The target is a metal-binding protein from Eubacteriales.

Target sequence: MMKIEEIIFRERENFNIHEYAFLKPADVIFSDEVRMFCEKNGCGMHGTSWACPPATGSVAECRKLCNKYKNAFIFSSVTKLESSYDIKGWRTARITHEAITDKVVKIFRREFKNPLILSTEGCTVCKKCSYPDNPCRFPDRMYPATEGFGILVMQQASLCNMKYNNGPETVTYFSMVFF

Starting binder sequence: MEFIKKAVKKGISSEDLDDLYEEFLEEIEDMDEKEYAKYYNELQELADNFQPTSDDEKVKIILYRLLTVLKYKISR

Computed backbone of the complex, before any changes:
Amino acid sequence: MMKIEEIIFRERENFNIHEYAFLKPADVIFSDEVRMFCEKNGCGMHGTSWACPPATGSVAECRKLCNKYKNAFIFSSVTKLESSYDIKGWRTARITHEAITDKVVKIFRREFKNPLILSTEGCTVCKKCSYPDNPCRFPDRMYPATEGFGILVMQQASLCNMKYNNGPETVTYFSMVFF
Amino acid sequence: MEFIKKAVKKGISSEDLDDLYEEFLEEIEDMDEKEYAKYYNELQELADNFQPTSDDEKVKIILYRLLTVLKYKISR
């Protein structure tokens, strides 16, 4: 068992990690369909930041980058909402997940050189991203979107015995680390 | 979202996925965050209960993509 597995097991409750898994990059599920729908820009983020396509490259390039690493880690957070319409709770859940991701990232960066970190929906560090005209202002805090890499998060969670939906009035977010 | 329910029942071809996605974007264009949250809750239930056949795996992919779009709109 790797040292990082022992650290994550010990710290999981302190970090508020809900579920997690270690896997090989070869077991990560990529989908061209996820990328094709992202390119239709339904969320409004396509072409707006260093964290989303096209800045992240093709799915083939993303797959190659991920496969340069020996191991992968996926984790989830779950935030309980006060009601089904708790909009502020939804926004808080996103911020809380990014804070958890930052804690996890600190551990992986201590243990490994240059891990690749993917987060949930894209980067929210800057109010207006410097893409495309200037380099990222905060490269250590910019985490590309997992689905922007073409990774099929729902199926990935299922393969890892993790729940994509954790019940009514909850929000579940995912992040990944390649190391 | 009645059109999504009908499409899921009838089965969806690959060509129809683009039309479904575009119709979804049109339907949500003028919604506020509470309307997005209501849509999300109903769609989440539909997506979680959808049992794809071997020919319909792409349908599940699009349903979860729609959920991702709504999550972003709500949490913005």

All structures and binding effects described here were predicted by computation, and none was measured in an experiment.

Round 1 introduced Y64R/K73T, and predicted affinity was much lower. Tyr64, on the binder's fourth helix, had rested against the target's Met154 and Tyr164, whereas binder Lys73 had only grazed target Gly42. The variant could not be placed reliably on the target. Replacing an aromatic ring with a charge beside those largely nonpolar residues was the likelier cause, although the mutations were not tested separately. The starting design remained the template.

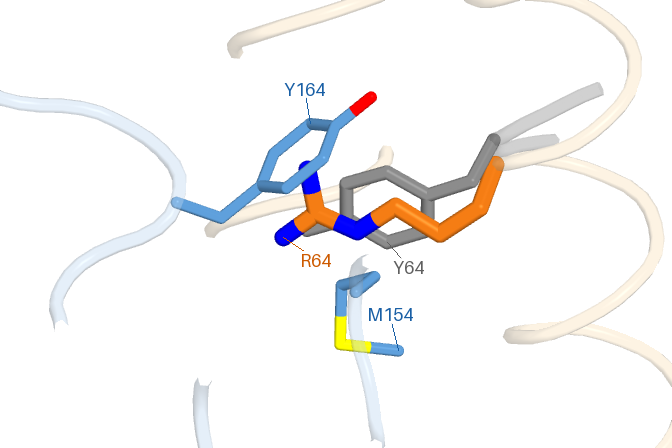
Y64R laid onto the template's pose near target Met154 and Tyr164, with the old side chain gray, the new one orange and target residues blue. Here and below, any dashes link polar atoms that lie close in one sampled model; the text follows the consensus of the predictions, so the two can differ.

In round 2, L17K/E33D was predicted to destabilize the complex and was not kept. On the binder's second helix, Lys17 gave up leucine's contact with target Phe37 and formed a salt bridge with target Glu33, which binder Lys58 then no longer bridged. On the third helix, Asp33 preserved glutamate's contacts with the target's Ile87 and Arg91. A hydrophobic contact had apparently been sacrificed just to move a salt bridge.

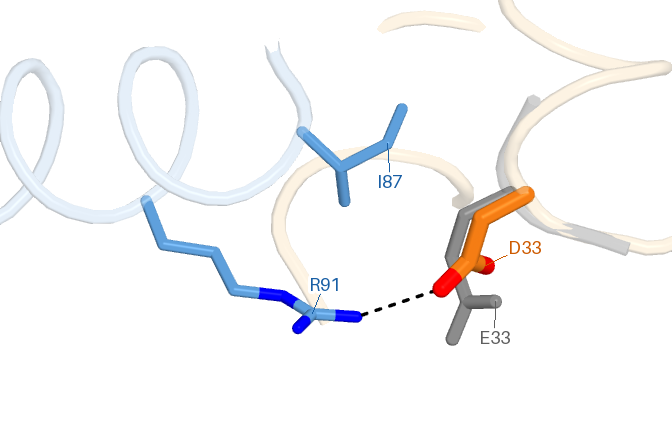
E33D with target Ile87 and Arg91.

Round 3 tested E22D/K34V, which was expected to enhance affinity. In the second helix, Glu22 had scarcely reached target Lys40, but the shorter Asp22 formed a salt bridge with it. In the third, Lys34 had only brushed the target's Tyr85 and Ile87, while Val34 set its compact nonpolar side chain against the Tyr85 ring. Either contact could have contributed, and this variant became the template.

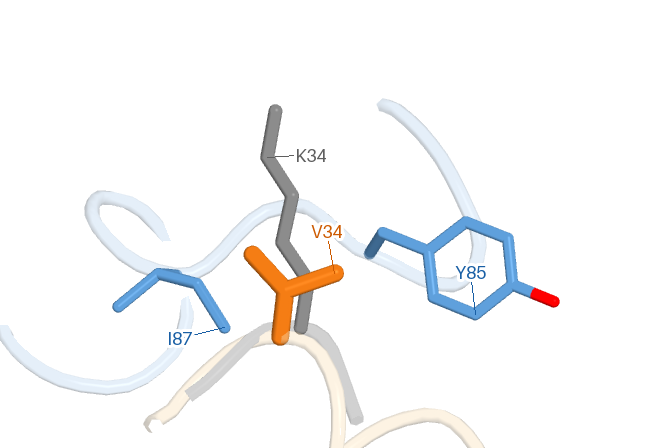
K34V with target Tyr85 and Ile87.

Y40D/R65F followed in round 4 and was predicted to destabilize the complex severely, leaving the template unchanged. Binder Tyr40, in the third helix, had lain against target Trp90. Binder Arg65, in the fourth, had touched the target's Phe37 and Cys38 and paired with its Glu147. No dependable binding arrangement emerged for the variant. Aspartate is a poor partner for a tryptophan ring, which offered one explanation, but the effect of Phe65 could not be separated.

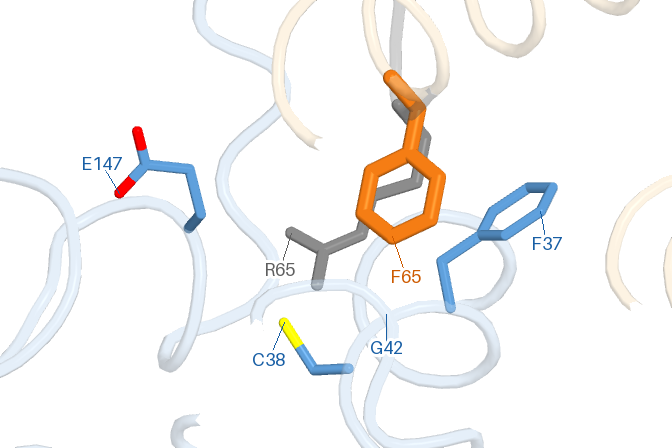
R65F with target Phe37, Cys38, Gly42 and Glu147.

With K71L/Y72L in round 5, predicted affinity was again much lower, and the pair was discarded. In the template's fourth helix, Lys71 had leaned on target Trp90 and donated a hydrogen bond to the backbone of target Thr172, while Tyr72 had covered the target's Cys43, Met45 and Glu121. The variant's position on the target was uncertain. Leucine cannot make a side-chain hydrogen bond, so the loss of the lysine's anchor may have mattered.

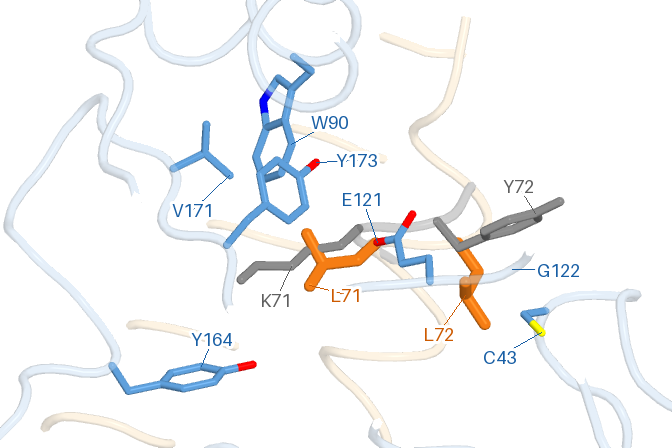
K71L/Y72L laid onto the template's pose, with target residues including Cys43, Trp90 and Glu121.

The mutations of round 6, L25I/K58Q, were expected to reduce affinity and were dropped. Ile25, in the binder's second helix, kept leucine's contact with target Gly42 and also reached target Lys40. Gln58, in the fourth helix, replaced a salt bridge to target Glu33 with a neutral hydrogen bond. Binder Lys60, Ile61 and Ile62 also lost contacts, suggesting that this end of the helix sat less snugly.

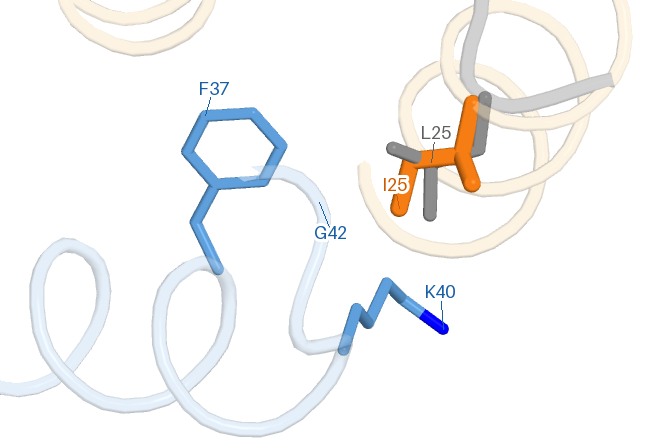
L25I with target Phe37, Lys40 and Gly42.

Round 7 combined E33D/R76L, and predicted affinity fell sharply, so the template stood. This time binder Asp33 still touched target Ile87 but lost the salt bridge to target Arg91. At the binder's C terminus, Leu76 kept a backbone hydrogen bond to that arginine and gained contact with target Met45. Elsewhere, binder Ile62 parted from target Phe37. These modest changes did not fully explain so large a decline.

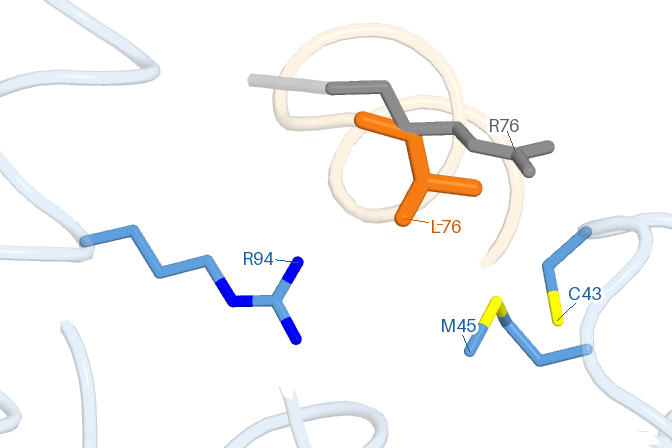
R76L with target Cys43, Met45 and Arg94.

In round 8, Y21A/R65W left predicted affinity essentially unchanged and was not adopted. Ala21, in the binder's second helix, still touched the target's Phe37 and Lys40 but lost tyrosine's hydrogen bond to the Phe37 backbone. Binder Trp65 supplied a hydrogen bond to that same backbone and contacted both residues, while giving up the salt bridge to target Glu147. The large ring may have compensated for the smaller side chain nearby. Position 65 could evidently accommodate an aromatic residue, which cast more suspicion on Y40D in round 4.

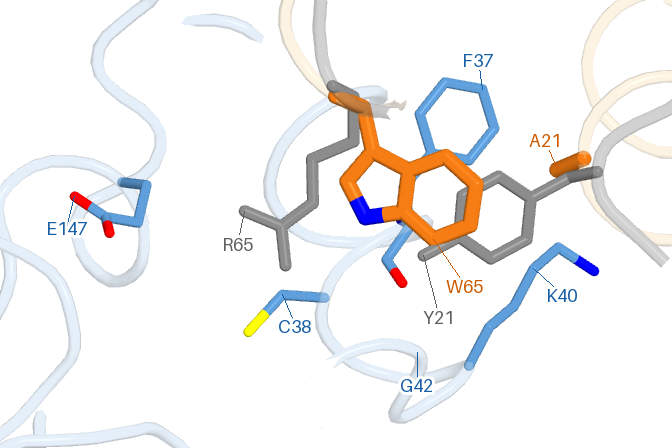
Y21A/R65W with target Phe37, Cys38, Lys40, Gly42 and Glu147.

Predicted affinity was lower for D22S/Q44R in round 9, and neither mutation was kept. Binder Ser22, being uncharged, could not maintain the salt bridge to target Lys40. Arg44, in the third helix, retained glutamine's contact with target Asn165 and extended to target Pro168, but binder Arg65 and Thr68 lost their polar bonds to target Glu147. The added contact seemed insufficient to offset these losses.

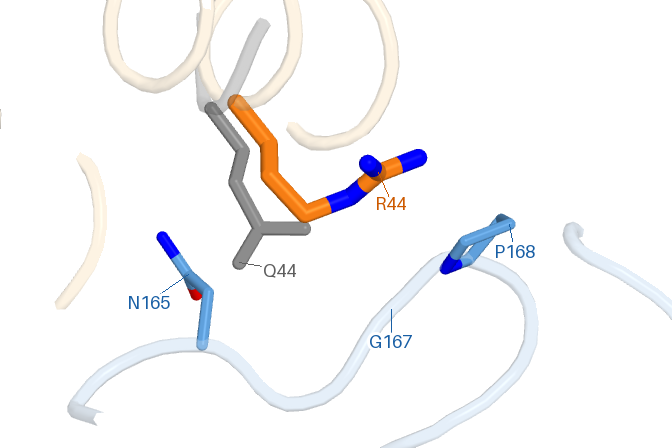
Q44R with target Asn165, Gly167 and Pro168.

Round 10 enlarged two side chains of the fourth helix through I61Y/V69L, with no appreciable change in predicted affinity. Tyr61 reached beyond target Leu152 to Met154 and Gln155, and Leu69 touched target Cys43 as well as Gly42. Meanwhile, binder Ala37, Lys60 and Ile62 lost contacts. The extra bulk appeared to redistribute the packing without improving it, and the template was retained.

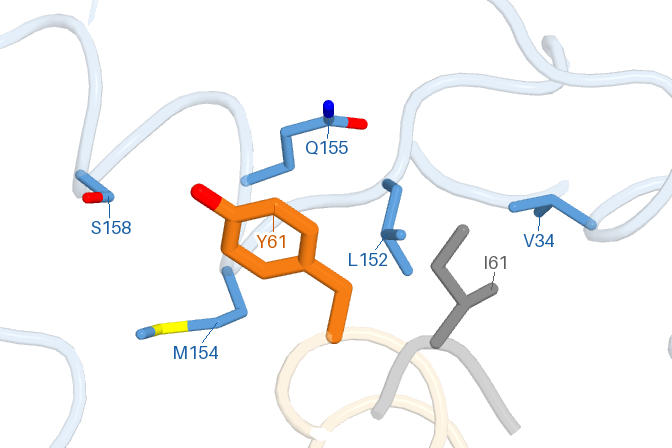
I61Y with target residues including Leu152, Met154 and Gln155.

D22P/S75N, in round 11, was predicted to destabilize the complex greatly and was set aside. Binder Pro22 lost the salt bridge to target Lys40, and proline, which lacks a backbone amide hydrogen, may also have distorted the second helix. At the end of the fourth helix, Asn75 kept serine's hydrogen bond to target Glu121 and added one to target Tyr173, but no longer touched target Arg94. Binder Lys58 also lost its salt bridge to target Glu33.

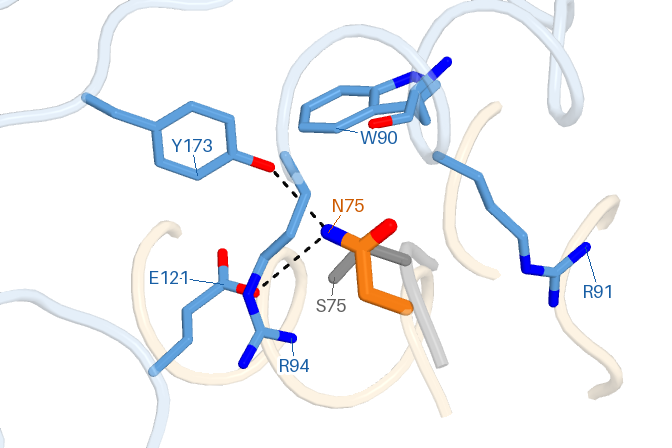
S75N with target residues including Arg94, Glu121 and Tyr173.

Round 12 brought Y40K/I74Q, which was expected to reduce affinity drastically, so the template stayed. Binder Tyr40 and Ile74 had both pressed against target Trp90, from the third and fourth helices respectively. With both made polar, the prediction gave no trustworthy arrangement of the complex. Together with round 4, this suggested that the tryptophan needed hydrophobic neighbors.

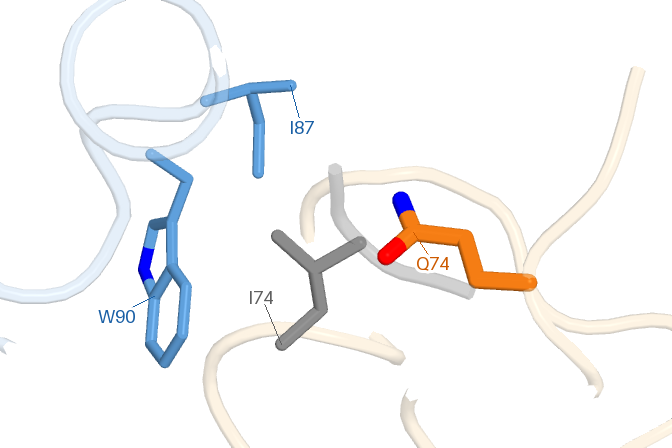
I74Q laid onto the template's pose, with target Ile87 and Trp90.

For Y21I/I74T in round 13, predicted affinity was lower, and the variant was rejected. Binder Ile21 touched the target's Met36, Phe37 and Lys40 but could not hydrogen-bond to the Phe37 backbone, and no Trp65 was present to do so instead. Binder Thr74 contacted the target's Ile87 and Trp90 with a smaller, more polar side chain, plausibly a poorer match for that surface. The salt bridge from binder Glu33 to target Arg91 also disappeared.

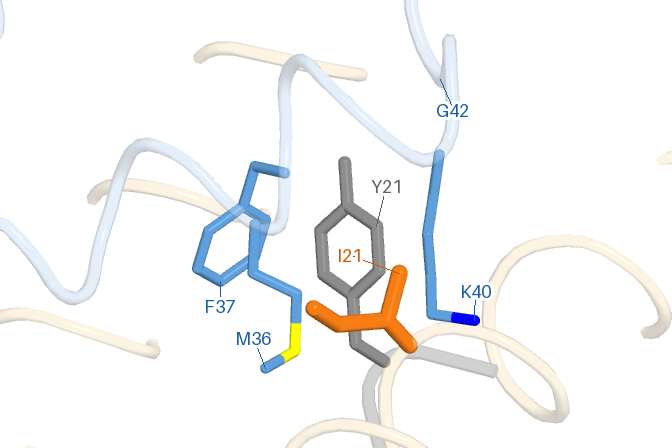
Y21I with target Met36, Phe37, Lys40 and Gly42.

In round 14, R65M/Y72G was predicted to leave the complex about as stable as before, and the template was unchanged. Binder Met65 gave up the salt bridge to target Glu147 and nestled against the target's Val34 and Phe37, while binder Tyr64 gained contacts with target Val34 and Val153. Gly72 lost nearly all the contacts of the tyrosine it replaced. A gain may have canceled a loss. Since the Tyr72 ring was dispensable here, K71L became the stronger suspect in round 5.

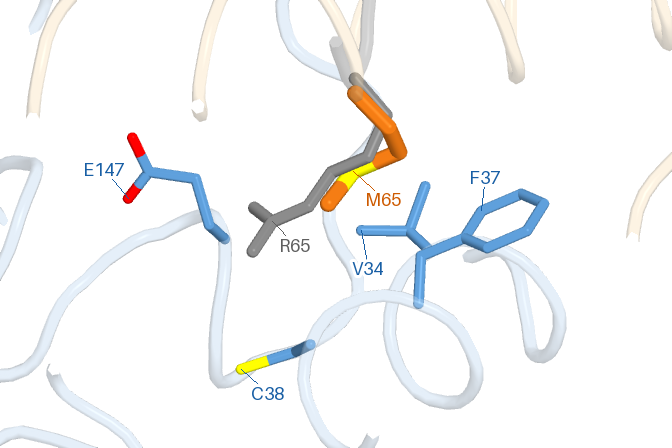
R65M with target Val34, Phe37, Cys38 and Glu147.

Round 15 paired I62F/R65M, and predicted affinity was higher. Phe62, in the binder's fourth helix, met target Phe37 as isoleucine had, but with a broader aromatic surface. Binder Met65 again lay against the target's Val34 and Phe37, and binder Tyr64 again reached Val34. This hydrophobic cluster apparently outweighed the polar bonds lost from binder positions 65 and 68 to target Glu147. Unlike round 14, this variant both added Phe62 and kept Tyr72, so no single residue could take the credit. It became the template.

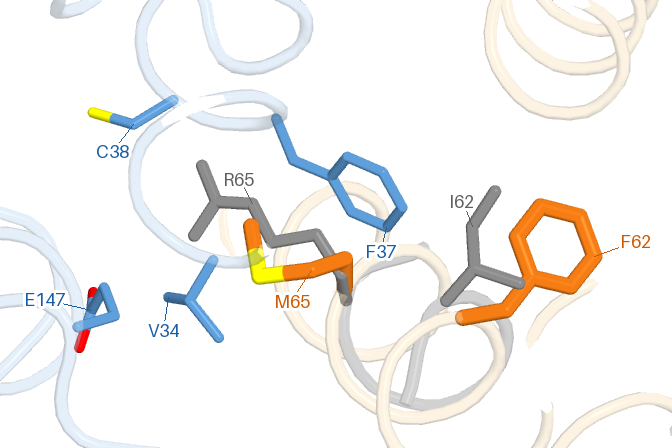
I62F/R65M with target Val34, Phe37, Cys38 and Glu147.

E33K/Y40F, in round 16, made little difference to predicted affinity and was not carried forward. Binder Lys33 still touched target Ile87 but lost the salt bridge to target Arg91, so that charge pair seemed unnecessary here and could not readily explain the decline in round 7. Binder Phe40 stayed against target Trp90, suggesting that the ring mattered more than the tyrosine hydroxyl.

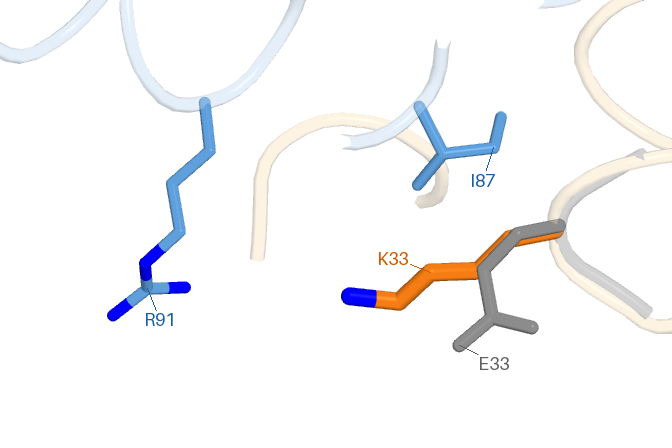
E33K with target Ile87 and Arg91.

The best design was the template from round 15, carrying E22D/K34V/I62F/R65M. Its predicted affinity was higher than that of the starting design, and its interface was modelled with confidence.

Final binder sequence: MEFIKKAVKKGISSEDLDDLYDEFLEEIEDMDEVEYAKYYNELQELADNFQPTSDDEKVKIFLYMLLTVLKYKISR

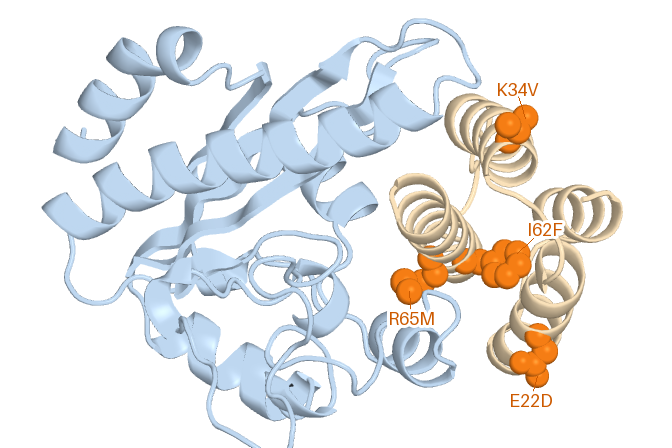
The whole final complex, with the target pale blue, the binder pale orange and the side chains that differ from the start as orange spheres.

Overall, the predictions favored hydrophobic cover for three regions of the target, although mutations always came in pairs and individual roles remained inferences. Target Trp90 was best served by an aromatic residue at binder position 40 and isoleucine at 74. The target's Val34 and Phe37 suited binder Phe62 and Met65, with Leu17 and Tyr21 also against Phe37. The patch around target Met154 and Tyr164 suited binder Tyr64. Nearby, the favored design placed Val34 against target Tyr85, Asp22 and Lys58 opposite the target's Lys40 and Glu33, and Lys71 within hydrogen-bonding reach of the Thr172 backbone.

The predictions argued against charged or polar replacements at binder positions 40, 64 and 74, proline in the second helix, and removal of the charge at 22, 58 or 71. Extra bulk at 61 and 69 brought no expected gain in affinity, while the salt bridges to the target's Arg91 and Glu147 appeared expendable.